# Side-chain replacements in an antibody Fv against a Thermotoga DUF234 domain-containing protein

Target sequence, possibly one domain of the protein: MYVCKHCGSAMNKDVEIDIVGIKGNTLYVGECKWSNKKIDVRVLDRLRSKVPYLLKDLQVDNLSVVYYLFSRSGFDGLKETEEVKLVELKDLFR

Starting Fv: VH: QVQLQQPGTELVNPGASLKMSCKTSGYGFTSNLIHWVKQTPGQGLEWIGAIVLFNESSSYSQKFKGKATLTTDTSSSTAYMQLSSLTSEDSAVYYCARDHDDYLDYWGQGTSVTVSS VL: QIVLTQSPSSLAVSVGEKVTLSCKSSQSLYDDDDNRNELAWYQQKSGRSPKLLLHWASTRASGVPDRFTGSGSGTDFTLTISSVKAEDLAVYYCQQSYTSRYTFGGGTKLEIK

Folding the sequences together gives this model.
Amino acid sequence: MYVCKHCGSAMNKDVEIDIVGIKGNTLYVGECKWSNKKIDVRVLDRLRSKVPYLLKDLQVDNLSVVYYLFSRSGFDGLKETEEVKLVELKDLFR
Amino acid sequence: QVQLQQPGTELVNPGASLKMSCKTSGYGFTSNLIHWVKQTPGQGLEWIGAIVLFNESSSYSQKFKGKATLTTDTSSSTAYMQLSSLTSEDSAVYYCARDHDDYLDYWGQGTSVTVSS
Amino acid sequence: QIVLTQSPSSLAVSVGEKVTLSCKSSQSLYDDDDNRNELAWYQQKSGRSPKLLLHWASTRASGVPDRFTGSGSGTDFTLTISSVKAEDLAVYYCQQSYTSRYTFGGGTKLEIK
């Protein structure tokens, strides 16, 4: 797994995703937030809305997608699932 | 041509529950976050809650916890709100609206709910 | 909970006059992550759904006339209508999206004449 930043244009709009990786048949996309705000449902929805543009840029399909959200300040209203992983940044530095 | 389609009117008895729909169409790769807003006649707008259609993550106004329940049907691109234990105070127009990047860019026409006395 | 206070609660003006509407927030709406103020303005005509006028305090939505401008930052925001038209008869709401728990101001009713 590698961390990379993807920036692309679809319909003349910049698309930026903090973390992009592919392993097997799974696309991993992630967002890191270092602010004092908790990550909420809108961050997840916004990350999901970027995936179709990423798939067009990569010219791939039929991938399962897993969303990673990394927060300095925690989460609000988010449900962790098989497809959505919630990681507090403090847990990365243990 | 973005559309959020809501039923126009609902007449309901006190104490009943009502499940209303918000069918979305006309947009492909845009946001799946739907908000619900109450407006009592002659009054302002009250935010009820919001739900992410694809994973059902949701948030609620404290006032509406226990009153409103938000659900989705991803296959039909429809958001639902159920109001429980209806009273005359629940008589209002209820809007659904699409969230786009932290603002509500499209609104349904509203469902006018009348709870009979 | 973030409280938005709009003033005045109502006003009546003649066509062609300049109007300023105030929205004050109980806390700052400036989002350091996105470098913007999380405030929107809506217009609601009688019997109709709200319509988005401005987002991020000062960005006009598509199709909104130039006479509508937004300004302010942090806690103090203003909607200005530079030359009111008869069709601007409506209630105007501000709304914060700093948190996922949105709140609306109480509204300002604009009457013409």
């Amino acid at each position: 797994m590698y961390v990379c930043k993807h920036c692309g244009s679809a319909m003349n709009k910049d698309v930026e995703i903090d973390i992009v990786g592919i392993k097997g048949n799974t696309l991993y996309v992630g967002e890191c937030k270092w602010s004092n705000k908790k990550i909420d449902v809108r961050v997840l929805d916004r990350l999901r809305s970027k995936v179709p543009y990423l798939l067009k840029d990569l010219q791939v399909d039929n991938l399962s997608v897993v969303y990673y959200l990394f927060s300095r300040s925690g989460f609000d209203g988010l449900k962790e699932t098989e497809e959505v992983k919630l990681v507090e940044l403090k847990d990365l530095f243990r | 041509q973005v559309q959020l389609q809501q039923p126009g009117t609902e007449l309901v008895n006190p104490g009943a529950s009502l499940k209303m729909s918000c069918k979305t169409s006309g947009y492909g790769f845009t946001s799946n976050l739907i908000h619900w807003v109450k407006q009592t006649p002659g009054q302002g707008l009250e935010w009820i809650g919001a739900i992410v259609l694809f994973n059902e993550s949701s948030s609620y106004s404290q006032k509406f916890k226990g009153k409103a329940t938000l659900t989705t049907d991803t296959s039909s691109s429809t958001a639902y709100m159920q109001l429980s234990s209806l009273t005359s105070e629940d008589s209002a127009v209820y809007y659904c609206a699409r969230d786009h990047d932290d603002y509500l860019d499209y609104w349904g026409q509203g469902t006018s709910v009348t709870v009979s006395s | 909970q973030i409280v938005l206070t709009q003033s005045p609660s109502s006003l009546a003006v003649s066509v062609g006059e300049k109007v300023t509407l105030s929205c004050k927030s109980s806390q700052s709406l400036y989002d350091d992550d996105d470098n913007r103020n999380e405030l929107a303005w809506y217009q609601q005509k009688s019997g109709r759904s709200p319509k988005l006028l401005l987002h991020w305090a000062s960005t006009r939505a598509s199709g909104v006339p130039d006479r509508f401008t937004g300004s302010g930052s942090g806690t103090d925001f203003t909607l200005t209508i530079s030359s009111v038209k008869a069709e601007d008869l409506a209630v105007y709401y501000c709304q914060q999206s700093y948190t996922s728990r949105y709140t609306f101001g109480g509204g300002t009713k604009l009457e013409i004449k």

The site comprised helical residues V41, R42, L44, D45, R46, R48, S49 and Y53, strand residues K33, Y67 and V84, and loop residues S35, K37, D40, D76 to K79 and T81. Target residues carry no prefix, whereas H: and L: mark the binder's heavy and light chains, each numbered sequentially. All structures and effects on binding were computed, not measured.

Each variant was built on and compared with the working design, the best so far.

## Variant 1: H:S31N, H:S59Y, L:Y102D

With H:S31N, H:S59Y and L:Y102D, computed binding went down sharply. Previously, L:Y102 in CDR-L3 had packed against R42, H:S31 had grazed D45 and R48, and H:S59 had lacked a stable contact. The variant could not be placed reliably on the target. Losing the ring beside R42 was a plausible but unisolated cause.

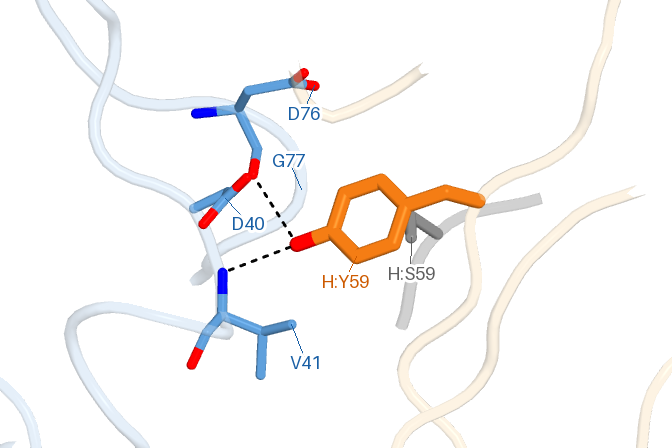
H:S59Y near D40, V41, D76 and G77, with the old side chain gray, the new one orange and target residues blue. Each close-up shows one of several predicted models, with close polar atoms joined by dashes; a bond that most other predictions lack is treated as absent in the text.

## Variant 2: H:D102N

The single replacement H:D102N ranked higher and entered the working design. In CDR-H3, the neutral amide kept aspartate's packing against R42 but gave up its salt bridge. Elsewhere, H:F54 gained contact with V84, and L:Y98 stopped packing against K37. Burying a carboxylate here may have cost more in desolvation than the salt bridge repaid.

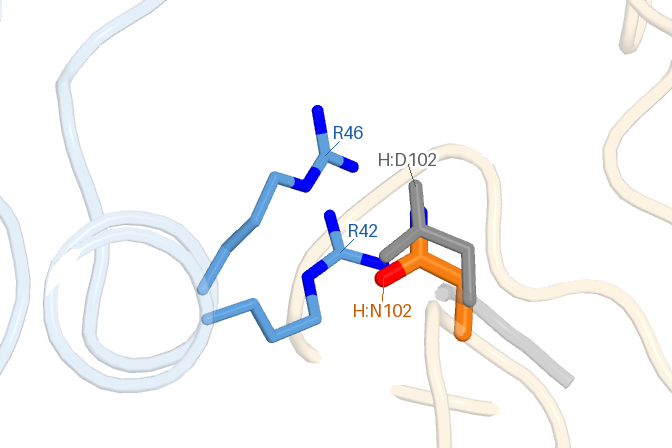
H:D102N with target residues R42 and R46.

## Variant 3: H:S57G, L:D34N, L:T99L

Combining H:S57G, L:D34N and L:T99L lowered computed binding, and none was kept. In CDR-H2, H:S57 had rested against L78 and hydrogen-bonded to the K79 backbone, whereas glycine only brushed V41 and G77. Neutralizing L:D34 in CDR-L1 removed a salt bridge to R46, and L:L99 lacked the backbone hydrogen bond that threonine had made to R42. Any of these losses could have contributed.

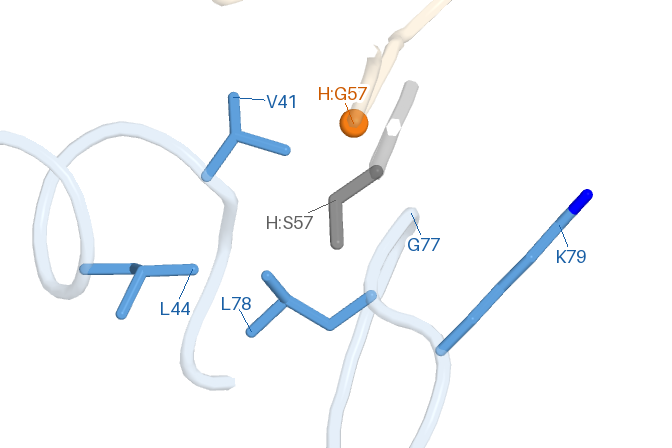
H:S57G with V41, G77, L78 and K79.

## Variant 4: H:F29S, H:S31N, H:N55D

The variant carrying H:F29S, H:S31N and H:N55D ranked lower and was set aside. In CDR-H1, H:S29 lost phenylalanine's packing against R48, and H:N31 only skimmed D45 and S49. H:N55D exchanged a hydrogen bond to the K79 backbone for a salt bridge with R48. The Fv shifted, bringing CDR-L1 against K33 while H:F54 left L44 and Y67. The new charge pairs apparently did not offset the lost packing.

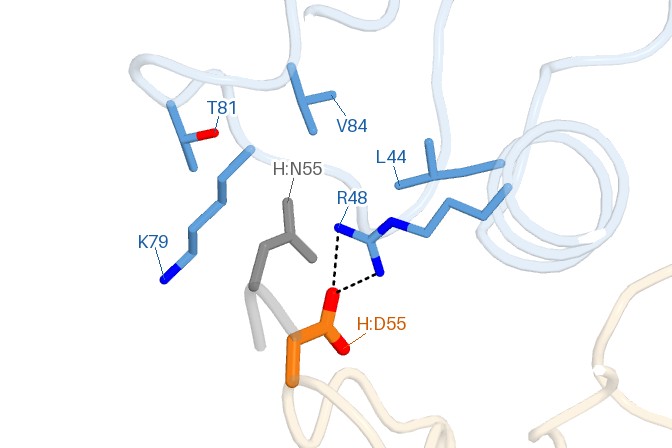
H:N55D with R48, K79, T81 and V84.

## Variant 5: H:F54I, H:E56Y, H:D101Y

After H:F54I, H:E56Y and H:D101Y, computed binding fell steeply, leaving the working design unchanged. H:I54 retained phenylalanine's contacts with L44, R48 and Y67 but not V84. H:Y56 lost glutamate's marginal contact with K79, and H:Y101 lay against R46 where aspartate had formed a salt bridge. A β-branched isoleucine or the bulky tyrosines may have fitted poorly, although the contacts did not explain so large a drop.

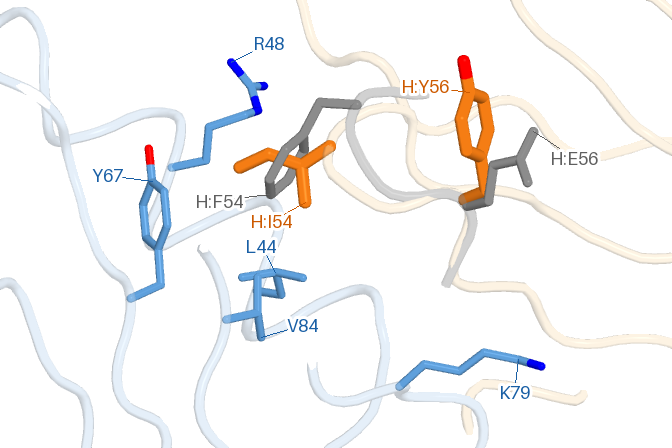
H:F54I and H:E56Y with L44, R48, Y67, K79 and V84.

## Variant 6: H:N32S

H:N32S left computed binding essentially unchanged and was not adopted. Both residues hydrogen-bonded to D45 through the CDR-H1 backbone, which probably explained why a shorter side chain was tolerated. A hydrogen bond from L:S100 to D76 disappeared without evident cost.

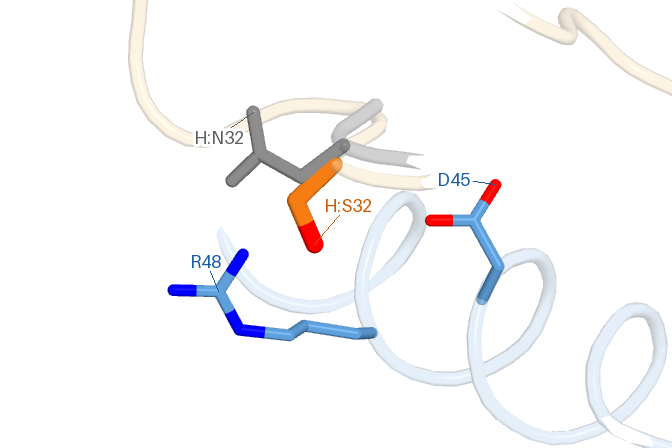
H:N32S beside D45 and R48.

## Variant 7: H:F54A, L:S100R, L:Y102N

Together, H:F54A, L:S100R and L:Y102N ranked far lower and were discarded. No dependable model of the complex emerged. The replacements removed one ring that had lain against L44, R48, Y67 and V84 and another that had met R42. They also put a long cation where serine had contacted D40 and D76. Losing packing in both chains at once may have been too costly.

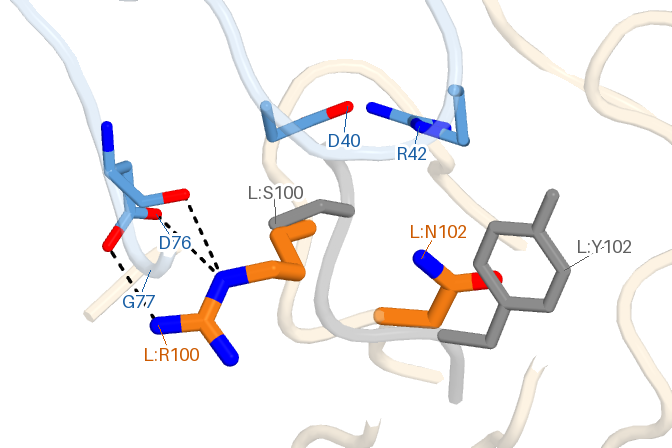
L:S100R and L:Y102N with D40, R42, D76 and G77.

## Variant 8: L:D34E, L:Y98L, L:S100A

With L:D34E, L:Y98L and L:S100A, computed binding went up, and all three were carried forward. The longer L:E34 preserved the salt bridge to R46. L:L98 kept the backbone hydrogen bond to R42 but not that to K37, which now paired with L:D33. L:A100 still sat against D40, without serine's hydrogen bond to D76. Better charge pairing along CDR-L1 may have helped, but no single replacement could be credited.

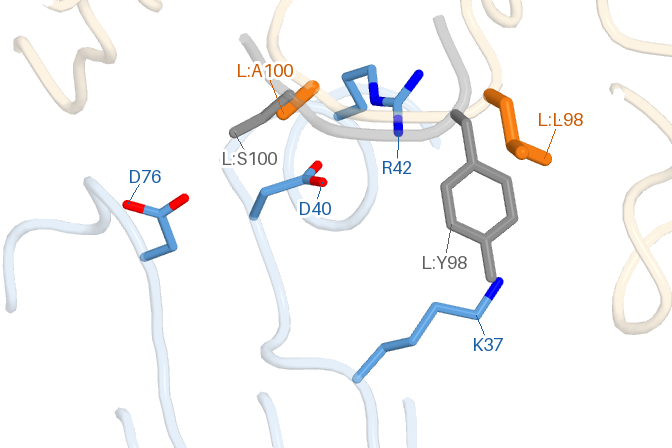
L:S100A and L:Y98L with K37, D40, R42 and D76.

## Variant 9: H:S31I, H:D101K, L:A100P

The combination of H:S31I, H:D101K and L:A100P ranked about level with the working design and was not retained. H:I31 lost serine's hydrogen bond to D45, the charge reversal at H:101 swapped a salt bridge with R46 for one with D14, and L:P100 touched D40 as alanine had. Backbone hydrogen bonds to D45 and R42 also lapsed. The pairing of H:D101 with R46 thus seemed dispensable, unless other changes compensated.

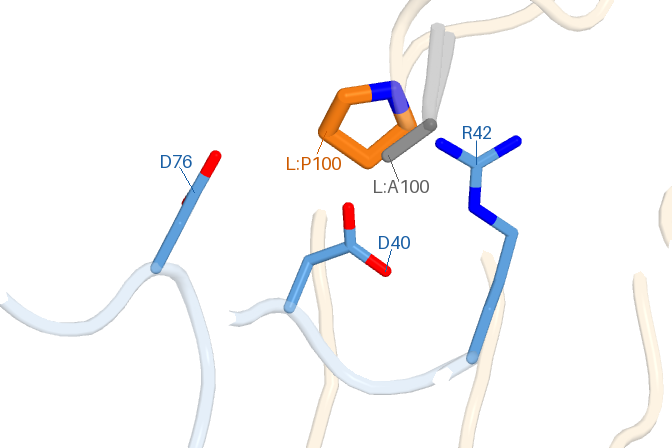
L:A100P with D40, R42 and D76.

## Variant 10: H:F29V, H:F54M, H:D101N

Introducing H:F29V, H:F54M and H:D101N raised computed binding and gave a new working design. H:V29 gave up phenylalanine's contact with P52 and only grazed R48, S49 and Y53. H:M54 held L44, R48 and Y67 but not V84, while H:N101 reduced the R46 salt bridge to a faint contact.

CDR-H1 also changed its grip. The H:T30 backbone bonded to R48, and H:N32 packed against R48 and bonded to D45 through its side chain. Earlier bonds to D45 from H:S31 and the backbones of H:N32 and H:L33 were lost. The smaller valine and flexible methionine may jointly have let the loops settle against the helix.

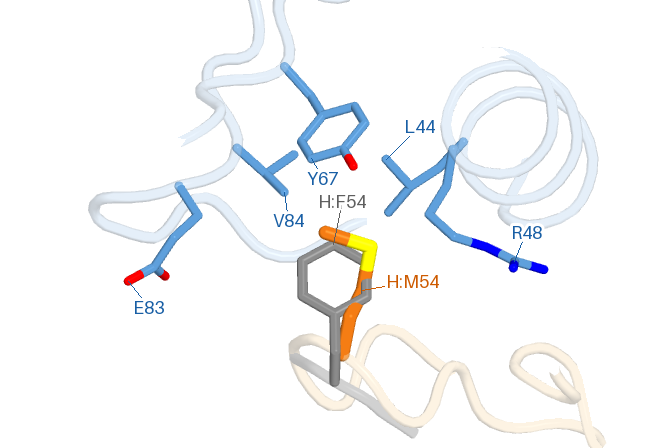
H:F54M with L44, R48, Y67, E83 and V84.

## Variant 11: H:N32Q, H:S57L, H:S58G

H:N32Q, H:S57L and H:S58G sent computed binding far down and were dropped. H:Q32 bonded to D45 only through its backbone and no longer lay against R48. H:L57 contacted L78 and K79 but lacked serine's hydrogen bond to the K79 backbone, and H:G58 lost the main-chain pairing with G77. H:N55 also released K79, and H:M54 left L44. Nonpolar bulk seemed a poor substitute for hydrogen bonds along this target loop.

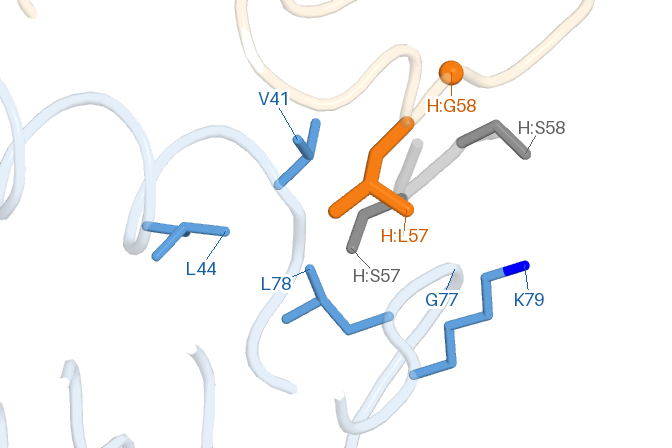
H:S57L and H:S58G with V41, G77, L78 and K79.

## Variant 12: H:T30S, H:S57D, L:T99V

The variant with H:T30S, H:S57D and L:T99V ranked much lower, so the working design stood. H:S30 lost threonine's hydrogen bonds to R48, while L:V99 stayed as peripheral to R42 as its predecessor. H:D57 abandoned L78 and K79 for a salt bridge with R48, and the Fv moved, separating H:N32 from D45 and R48. As in variant 4, a new CDR-H2 carboxylate may have drawn the binder out of position.

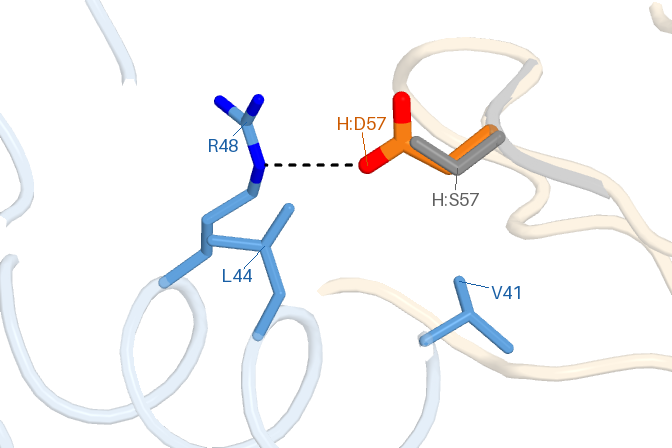
H:S57D with V41, L44 and R48, the old binder superposed on the new pose.

## Variant 13: L:Y102F

On its own, L:Y102F brought computed binding down and was not kept. Tyrosine had packed against R42, whereas phenylalanine scarcely reached it. H:E56 gained a salt bridge to K79, but the H:T30 backbone bond to R48, H:L33 packing against V41 and the L:D33 bond to S35 were lost. Because only a hydroxyl was removed, that group probably helped position the ring.

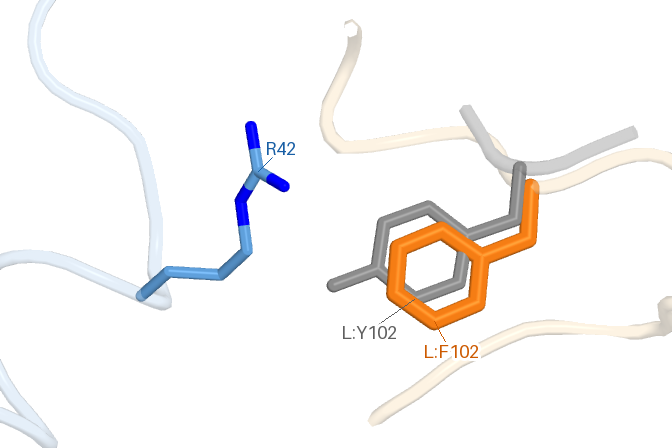
L:Y102F beside R42.

## Variant 14: H:S59T

H:S59T made no appreciable difference to computed binding, and serine was retained. At this CDR-H2 position, serine had lightly touched V41, and threonine added equally slight contacts with D76 and G77. L:T99 regained a backbone hydrogen bond to R42. The extra methyl apparently found room at the interface rim but little to grip.

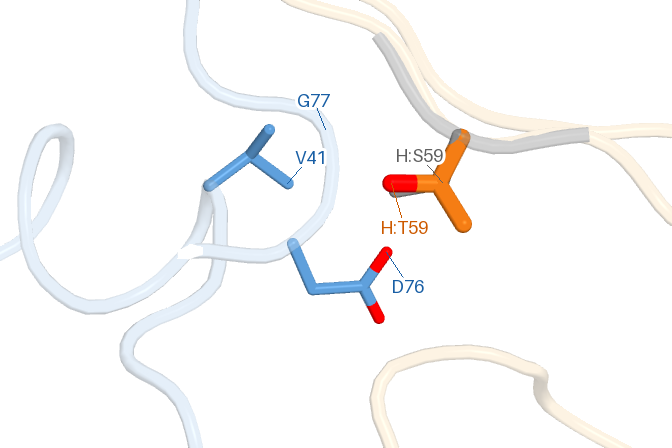
H:S59T with V41, D76 and G77.

## Variant 15: L:D31G, L:S97D, L:Y102T

With L:D31G, L:S97D and L:Y102T, the design ranked far lower and was rejected. L:G31 lost aspartate's salt bridge to K37, and L:T102 lost tyrosine's contact with R42. L:D97 kept serine's backbone bond to R42 and formed a salt bridge with it, as did H:D99, while CDR-H1 lost contacts with D45 and R48. Extra negative charge around R42 seemingly could not make up for these losses.

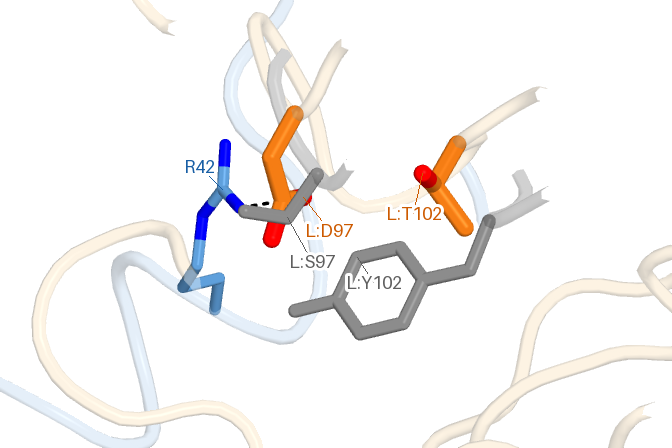
L:S97D and L:Y102T around R42.

## Final design

Variant 10 was the best overall and ranked far higher than the starting Fv. It carried H:F29V, H:F54M, H:D101N, H:D102N, L:D34E, L:Y98L and L:S100A, and its interface was predicted with confidence.

Final sequence: VH: QVQLQQPGTELVNPGASLKMSCKTSGYGVTSNLIHWVKQTPGQGLEWIGAIVLMNESSSYSQKFKGKATLTTDTSSSTAYMQLSSLTSEDSAVYYCARDHNNYLDYWGQGTSVTVSS VL: QIVLTQSPSSLAVSVGEKVTLSCKSSQSLYDDDENRNELAWYQQKSGRSPKLLLHWASTRASGVPDRFTGSGSGTDFTLTISSVKAEDLAVYYCQQSLTARYTFGGGTKLEIK

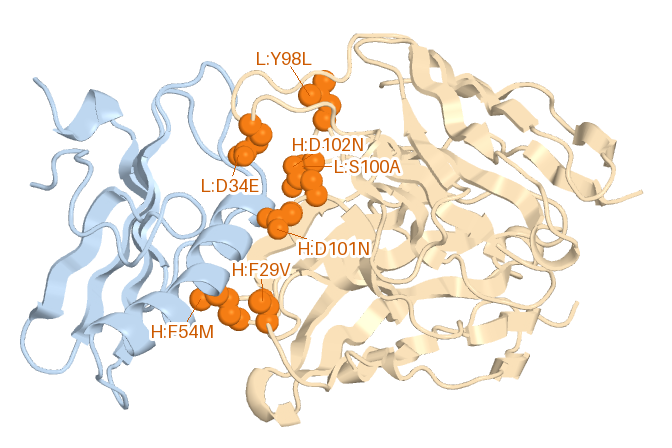
The final complex, with the target pale blue, the binder pale orange and side chains differing from the start as orange spheres.

## What the predictions favored

Around R42, the predictions favored neutral packing partners: tyrosine at L:102, asparagine over aspartate at H:102, and H:L33, supported by backbone hydrogen bonds from L:S97 and L:L98. Only the first two preferences were isolated by single replacements.

The patch formed by L44, R48 and Y67 accommodated a sizeable hydrophobic residue at H:54, methionine or phenylalanine. Small polar residues suited its flanks, with H:T30 and H:N32 bonding to R48 and D45, and H:N55, H:S57 and H:S58 to the K79 and G77 backbones. The light chain supplied the charge pairs, through acids at L:31, L:33 and L:34 facing K37 and R46, and L:R101 facing D76. A compact residue at L:100 sufficed against D40.

The predictions argued against replacing L:Y102, even with phenylalanine. More tentatively, since these changes came in combinations, they disfavored replacing H:S57, placing alanine or isoleucine at H:54, and adding carboxylates near R42 or R48 at the expense of existing packing and hydrogen bonds.